Interviewer: Which surface of the target does this nanobody cover?

Designer: The target is a bacterial DUF6984 domain-containing protein, and the nanobody lies across several strands and nearby loops, where hydrophobic side chains mix with acidic ones. Every structure and outcome here is computed, with no experiment to confirm it.

Interviewer: The target sequence is: MKNRRPTVQELSLIEFLVANAFVKIKDNWNGKLLVKPMSDGDMGSLCLCTDDRVSEEKRFFGKIASECKFVDKDGVVVIASLIIDTDGNLFELDIWKTNFEKLIEIPLTFEYLT

The starting nanobody is: QVQLVETGGGLVQTGGSLRLSCKASGRTSSIKYMGWFRQAPGKERDFVAKIFWSDDDPTYADSVKGRFTISRDNASNMVYLLMNNLKPEDTAVYYCAATTKVSFLTFIESAYGYWGQGTQVTVSS

Structure prediction before any mutation:
């Protein structure tokens, strides 16, 4: 339930997705970023928050801002999507391991899909 | 875990209408998209329609645009497919599907982790 700071690997993935978004994200978000793991079978999806004074039930899905892929340690393709809310703020990181199994590790490199 | 059950299939004449229903049960709060796919005899399972679970944002295959309507009732955990002006080529087993994933790839069947058993729709000439 409690927000936490992202891991180095999580932050690296989110930074890649922000840099490749087809909308501009404000540059100072990464010092404010808090994350909360989602109940997705340990695929690694995260709720994203840059202002913890705004409650989750008052934020709404806006759109997918960018998408990338990587290969997990077991060779399975993973799709990662950055979602922004209706106000344009970071909202979710959706991780889809394409065999629907648990994510093993976020790697150092990613492939842009947009 | 999510379970999906389709109802409303049947036999109908060309130009007729049917309404398919899909009830979702289990951990439905994790669903992001629900959709309908169909499989005609001897063919691959094809995308028909999808809708974002928390918002009324439908998408349709070109072959059904203007004839089919997908809708949802989140209070009852139901998704519907209203099929108007049915043609013999609409004859297929129709499957309800759900995914917990948000991706540009939610038009493909492999993006969906939960499936119903299917309901037969037969359109006679």

Numbering each chain sequentially, without an antibody scheme, what touches what?

Designer: In the binder's CDR3, K101 forms salt bridges with target D40 and D94. V102 and F104 rest on largely hydrophobic patches, S103 hydrogen bonds to target E67, and L105 and A111 lean on target W96. From CDR1, K32 pairs with target E92, and from CDR2, F52 meets target F61.

Interviewer: Each trial makes substitutions in the current lead, the best binder so far. Tell me if F52D+F104Y compromises binding.

Designer: Yes, predicted binding is severely compromised. Binder F52 lies against target F61, and F104 against target F22, I64 and E67, but the variant cannot be placed reliably. A charge beside an aromatic ring or a hydroxyl in a greasy patch could each be costly, and this trial cannot separate them.

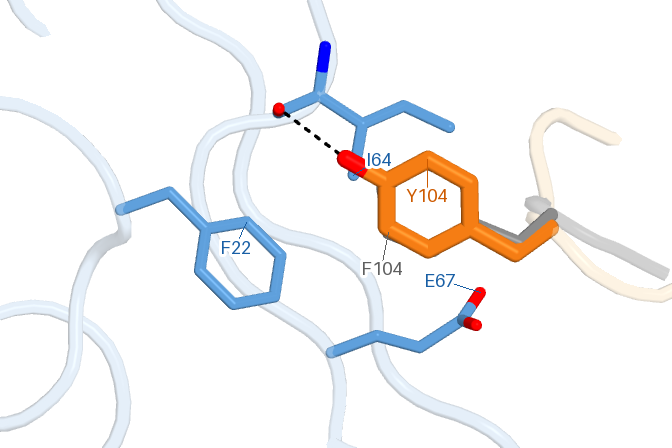
F104Y beside target F22, I64 and E67, with the old side chain in gray, the new one in orange and target residues in blue. Only one of the repeated predictions is pictured each time, with dashes for its possible hydrogen bonds; the discussion ignores those that don't recur across predictions.

Interviewer: Is the K32R variant predicted to be the better binder here?

Designer: Yes, predicted better, and it becomes the current lead. Both lysine and arginine form a salt bridge with target E92. Arginine's broad guanidinium group may meet the carboxylate with better geometry, though the contacts alone show no difference.

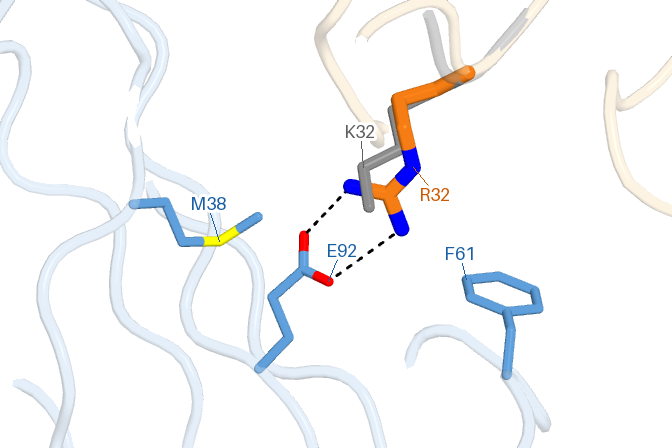
K32R with target M38, F61 and E92.

Interviewer: Is S103A+G113S a neutral change as far as binding goes?

Designer: No, it is predicted to be very detrimental. Binder A103 touches target W96 but gives up serine's hydrogen bond to E67, while S113 settles against target F100, which glycine only grazes. The unchanged binder L105 also loses target I79 and W96, suggesting that the disturbance spreads along the loop.

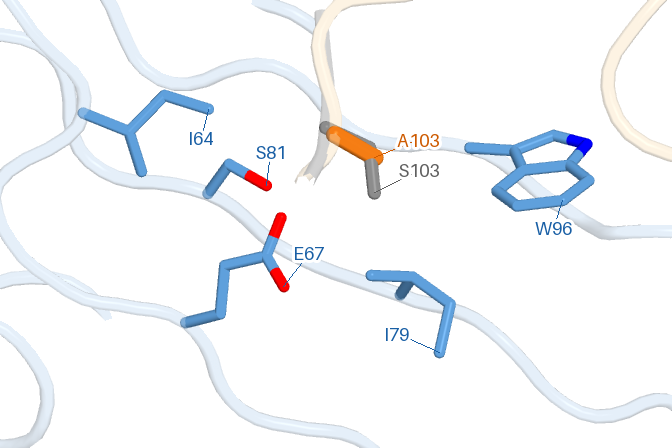
S103A among target I64, E67, I79, S81 and W96.

Interviewer: Does S30N make this binder stickier to the target?

Designer: No, it is modelled as about equally sticky. Binder S30, in CDR1, has no lasting contact, and asparagine only brushes target S39. That seems too marginal to matter, and serine stays.

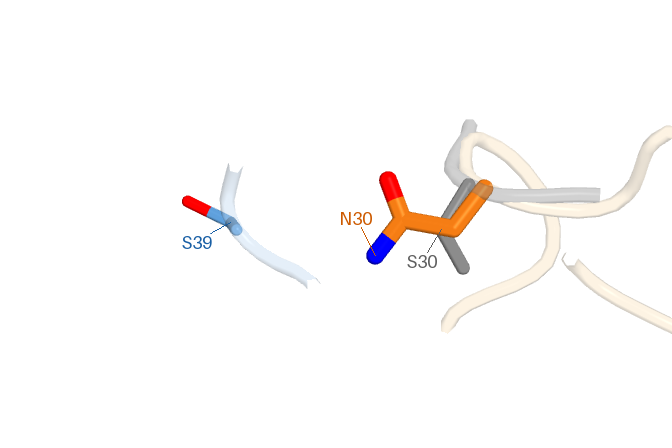
S30N near target S39.

Interviewer: Can R32Y+F104S be regarded as beneficial for engaging the target?

Designer: No, the prediction is far worse. Binder Y32 touches target F61 and hydrogen bonds to E92, but the salt bridge is gone. S104 keeps the backbone hydrogen bond to target E67 and adds one from its side chain, yet loses the ring's packing against F22, I64, E67 and T114. The new contacts apparently cannot repay those combined losses.

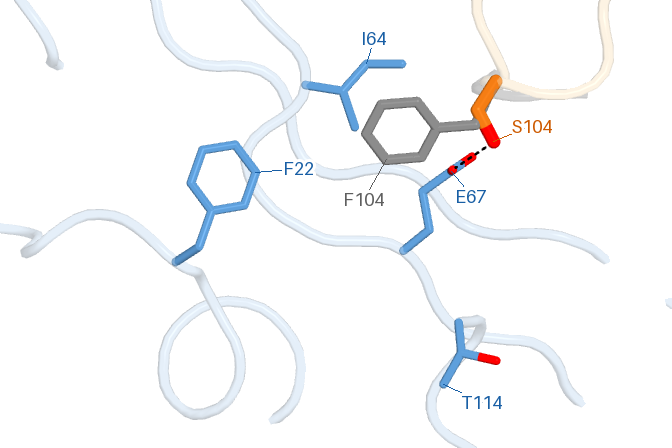
F104S with target F22, I64, E67 and T114.

Interviewer: Is F52V+Y112M expected to enhance or reduce affinity?

Designer: It is expected to reduce it sharply. Valine at binder position 52 loses steady contact with target F61, probably because it is too short. Position 112, in CDR3, skims target F100 with either side chain. That makes F52V the likelier cause, although Y112 could help support the loop.

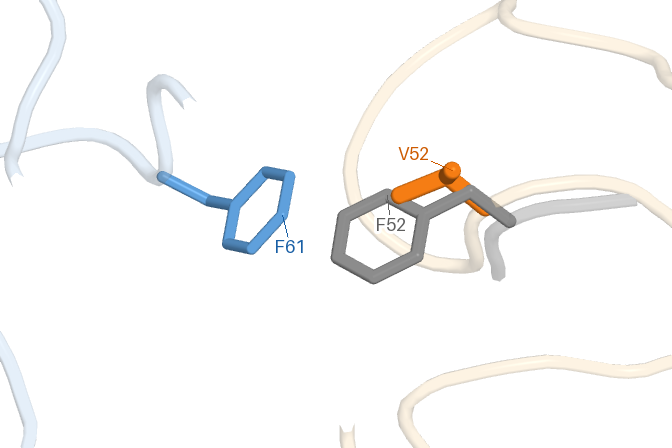
F52V beside target F61.

Interviewer: Tell me whether T100R+L105M compromises binding.

Designer: Yes, predicted binding is weaker. Binder T100 hardly reaches target D94, whereas arginine lies against D40, though without a salt bridge. M105 keeps target W96 but loses I79. Branched leucine may span those hydrophobic residues better, but either substitution could be responsible.

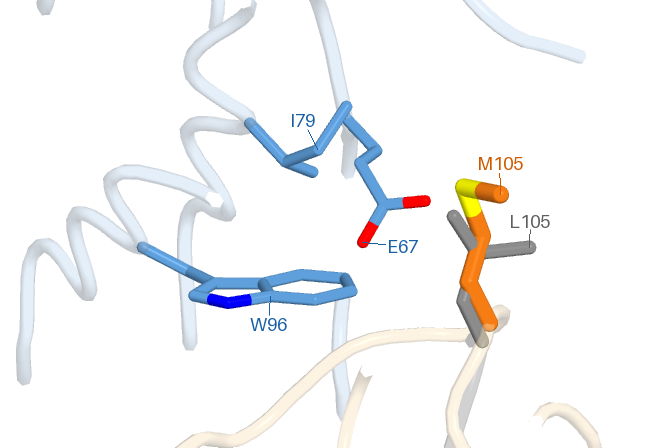
L105M with target E67, I79 and W96.

Interviewer: Is T100W+S103N predicted to give the better binder?

Designer: No, a far worse one, with no dependable pose from which to read contacts. Tryptophan adds much bulk where binder T100 just grazes target D94, and asparagine replaces the hydroxyl that bonds to target E67. Crowding at either site is plausible.

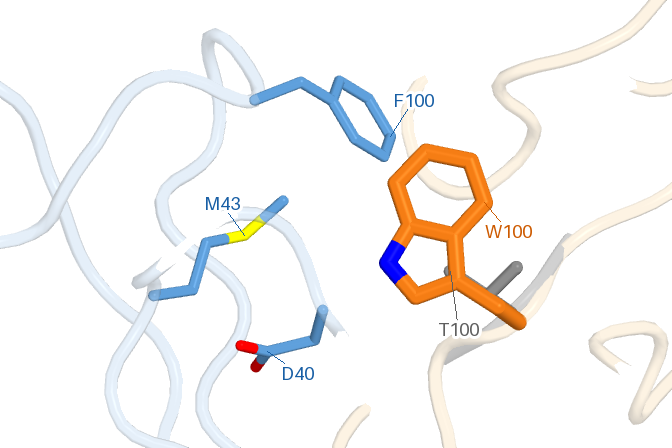
T100W laid onto the current lead's pose, with target D40, M43 and F100.

Interviewer: Is V102Y neutral for binding?

Designer: No, it is computed to be detrimental. Like valine, tyrosine contacts target F61, I64, I83 and D94 and keeps backbone hydrogen bonds to S81 and D94. It even reaches target E92, while binder K101 gains packing against target I95. The contacts don't explain the loss, though the ring may strain a space that suits valine.

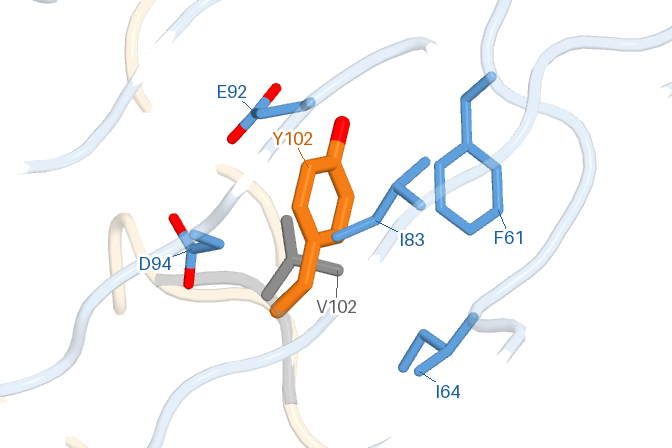
V102Y among target F61, I64, I83, E92 and D94.

Interviewer: Does V102Y+G113D make the binder stickier?

Designer: No, much less sticky in the prediction. Valine's fit around target I64 and I83 and glycine's light touch on target F100 give way to an uncertain pose. Since V102Y alone costs less, G113D appears to add harm, perhaps by putting a charge beside that phenylalanine on an already acidic surface.

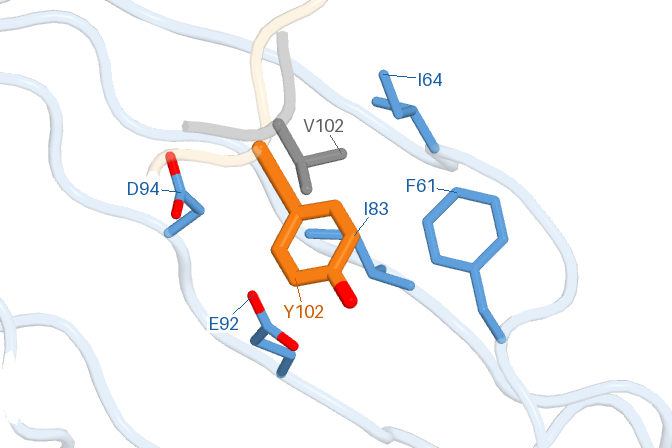
V102Y laid onto the current lead's pose, with target F61, I64, I83, E92 and D94.

Interviewer: Can F52M+S103P be considered beneficial for engagement?

Designer: No, it is predicted to be highly detrimental. The original residues contact target F61 and E67 respectively, and the variant finds no convincing placement. Proline removes serine's hydroxyl and constrains the CDR3 backbone, while methionine replaces a rigid ring with a flexible chain. Their shares of the damage are unknown.

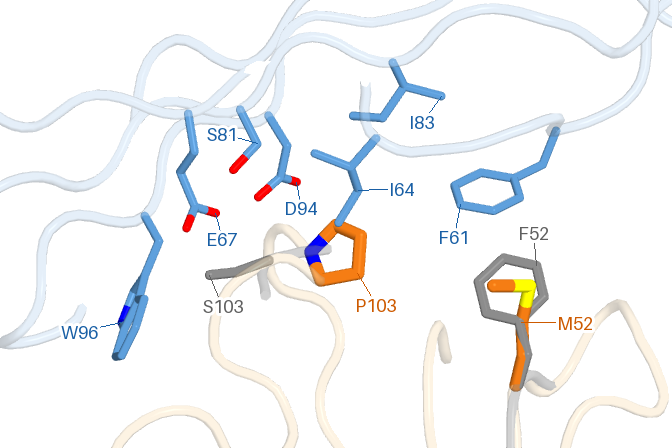
F52M+S103P laid onto the current lead's pose, with target F61, I64, E67, S81, I83, D94 and W96.

Interviewer: Should we expect R32Y+T100P to raise or lower affinity?

Designer: Expect it to fall greatly. Binder Y32 again trades the salt bridge with target E92 for a hydrogen bond and packing against E92 and F61. Proline, like threonine, only brushes target D94, but could distort the loop. Both trials with R32Y fare badly, which hints that the charge matters without isolating it.

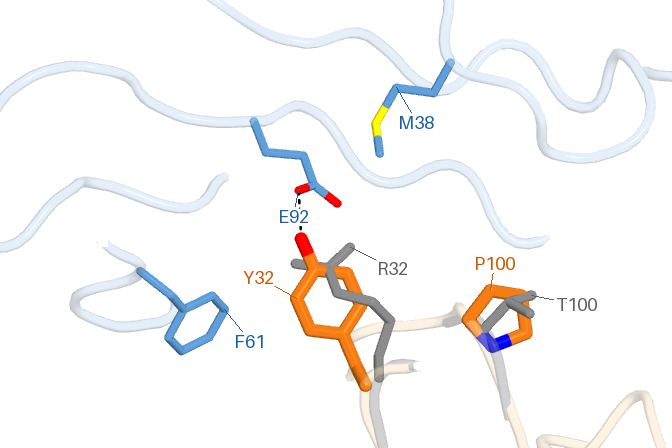
R32Y+T100P with target M38, F61 and E92.

Interviewer: Tell me if T100I+G113M compromises binding.

Designer: It doesn't; it strengthens predicted binding, and both join R32 in the current lead. Binder I100 rests against target D40, in place of threonine's faint touch on D94. M113 turns glycine's glancing contact with target F100 into proper packing, and binder S103 gains contact with target W96. Methionine suits an aromatic neighbor and isoleucine may fill spare room, but the credit belongs to the pair.

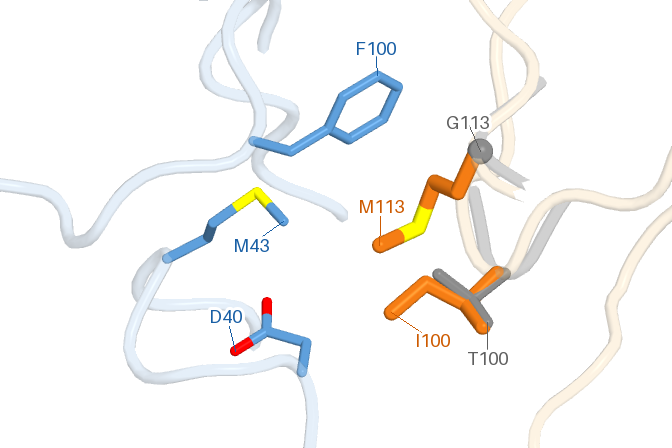
T100I+G113M with target D40, M43 and F100.

Interviewer: Is the F104M+I108P variant predicted to bind better?

Designer: No, far worse. Binder M104 keeps its packing and backbone hydrogen bond with target E67 but loses F22 and I64, so hydrophobic character alone may not replace the ring's shape. Proline at CDR3 position 108 loses a slight touch on target W96 and could also bend the loop.

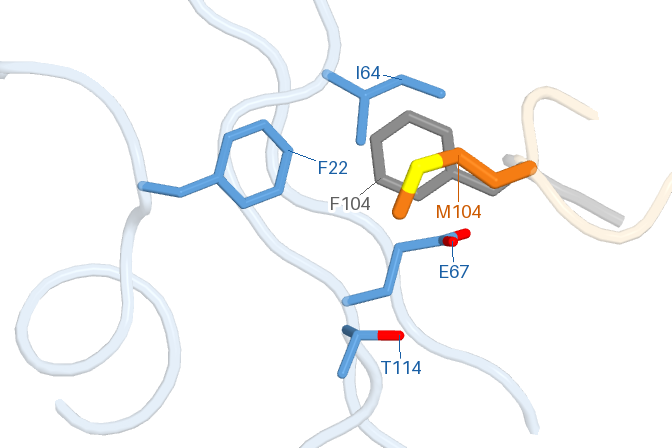
F104M with target F22, I64, E67 and T114.

Interviewer: On this current lead, is S30N a neutral change?

Designer: Yes, predicted neutral, so it is not kept. Where serine has no stable partner, asparagine now hydrogen bonds to the backbone of target S39, and binder R27 also bonds to S39. Such bonds at the rim probably do little more than replace bonds to water.

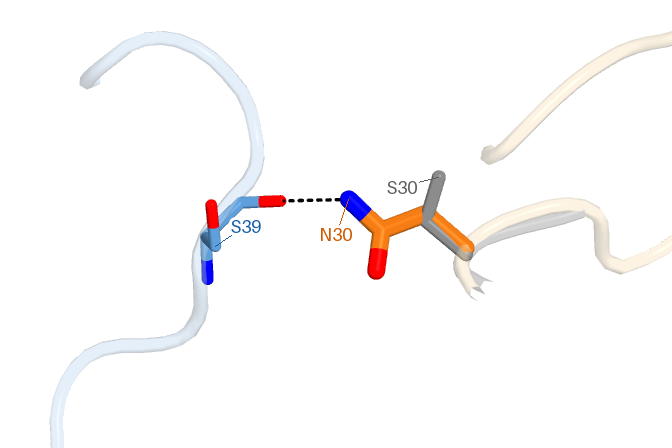
S30N beside target S39.

Interviewer: Does F52L+I108L make the nanobody stickier?

Designer: Yes, it is modelled as stickier, and both enter the current lead. Binder L52 keeps phenylalanine's contact with target F61. L108 loses isoleucine's faint touch on target W96, and binder S103 also stops packing there. The contacts don't account for the gain; a better fit at 52 or a more relaxed CDR3 are possibilities.

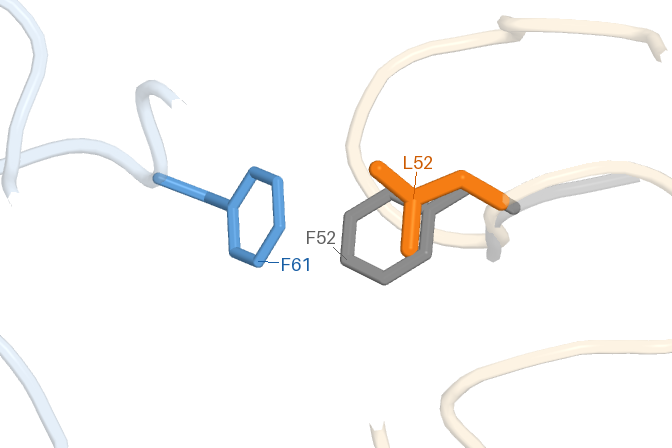
F52L beside target F61.

Interviewer: Can K101F be regarded as beneficial for engagement?

Designer: No, it is predicted to be detrimental. Binder K101 bridges target D40 and D94, hydrogen bonds to S45 and the I95 backbone, and lies along M43 and W96. Phenylalanine contacts target M43, I95, W96 and F100 but makes none of those polar bonds. The site seems to want both a hydrocarbon stem and a charged tip.

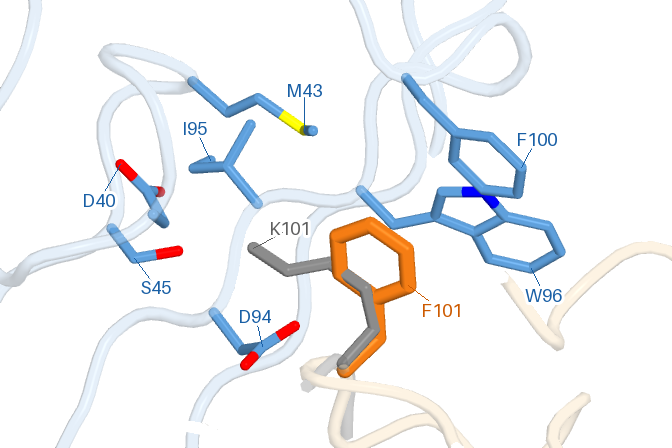
K101F among target D40, M43, S45, D94, I95, W96 and F100.

Interviewer: Is S103L expected to be affinity-enhancing or affinity-reducing?

Designer: It is expected to be strongly reducing. Serine hydrogen bonds to target E67, whereas the leucine variant has no trustworthy pose. This substitution stands alone, so position 103 itself matters. With the paired losses involving alanine, asparagine and proline, it suggests a need for both small size and a hydroxyl.

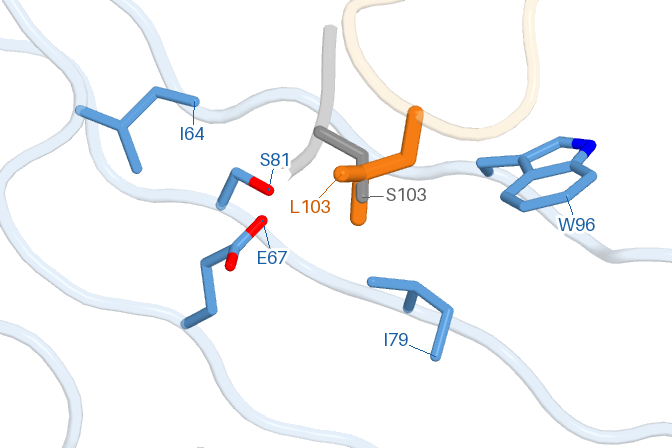
S103L among target I64, E67, I79, S81 and W96.

Interviewer: Which design comes out best overall?

Designer: The one carrying K32R+F52L+T100I+I108L+G113M. It is predicted to bind far better than the start, with a confidently modelled interface.

Its sequence is: QVQLVETGGGLVQTGGSLRLSCKASGRTSSIRYMGWFRQAPGKERDFVAKILWSDDDPTYADSVKGRFTISRDNASNMVYLLMNNLKPEDTAVYYCAATIKVSFLTFLESAYMYWGQGTQVTVSS

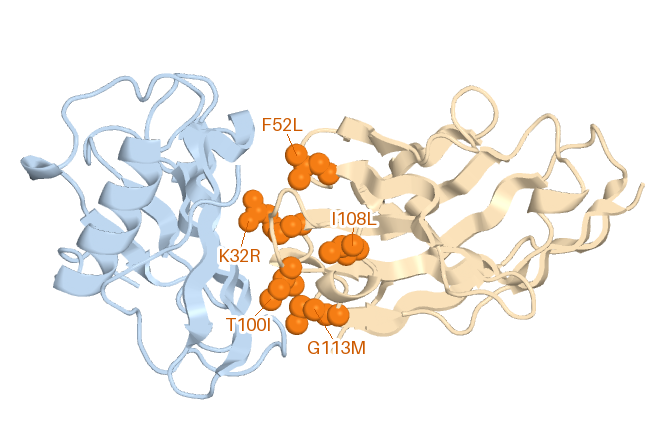
The whole final complex, with the target in pale blue, the binder in pale orange and side chains that differ from the start as orange spheres.

Interviewer: So what does this target want from a binder?

Designer: The predictions favor keeping the center of CDR3 intact. That means lysine at 101 for target D40 and D94, compact valine at 102 against target F61, I64 and I83, and serine at 103 for target E67. Paired trials also support phenylalanine at 104 against target F22 and I64, and leucine at 105 across target I79 and W96.

Around that core, they favor arginine at 32 facing target E92. Isoleucine at 100 by target D40 is favored together with methionine at 113 on target F100, and leucine at 52 on target F61 together with leucine at 108.

They argue against swapping the charge at 101 for a ring, enlarging 102 to tyrosine, or replacing S103. With less certainty, they disfavor aspartate at 52 or 113, tyrosine at 32, and prolines in CDR3. Extra contacts alone do not ensure better predicted binding: the side chain has to suit its site in shape and charge.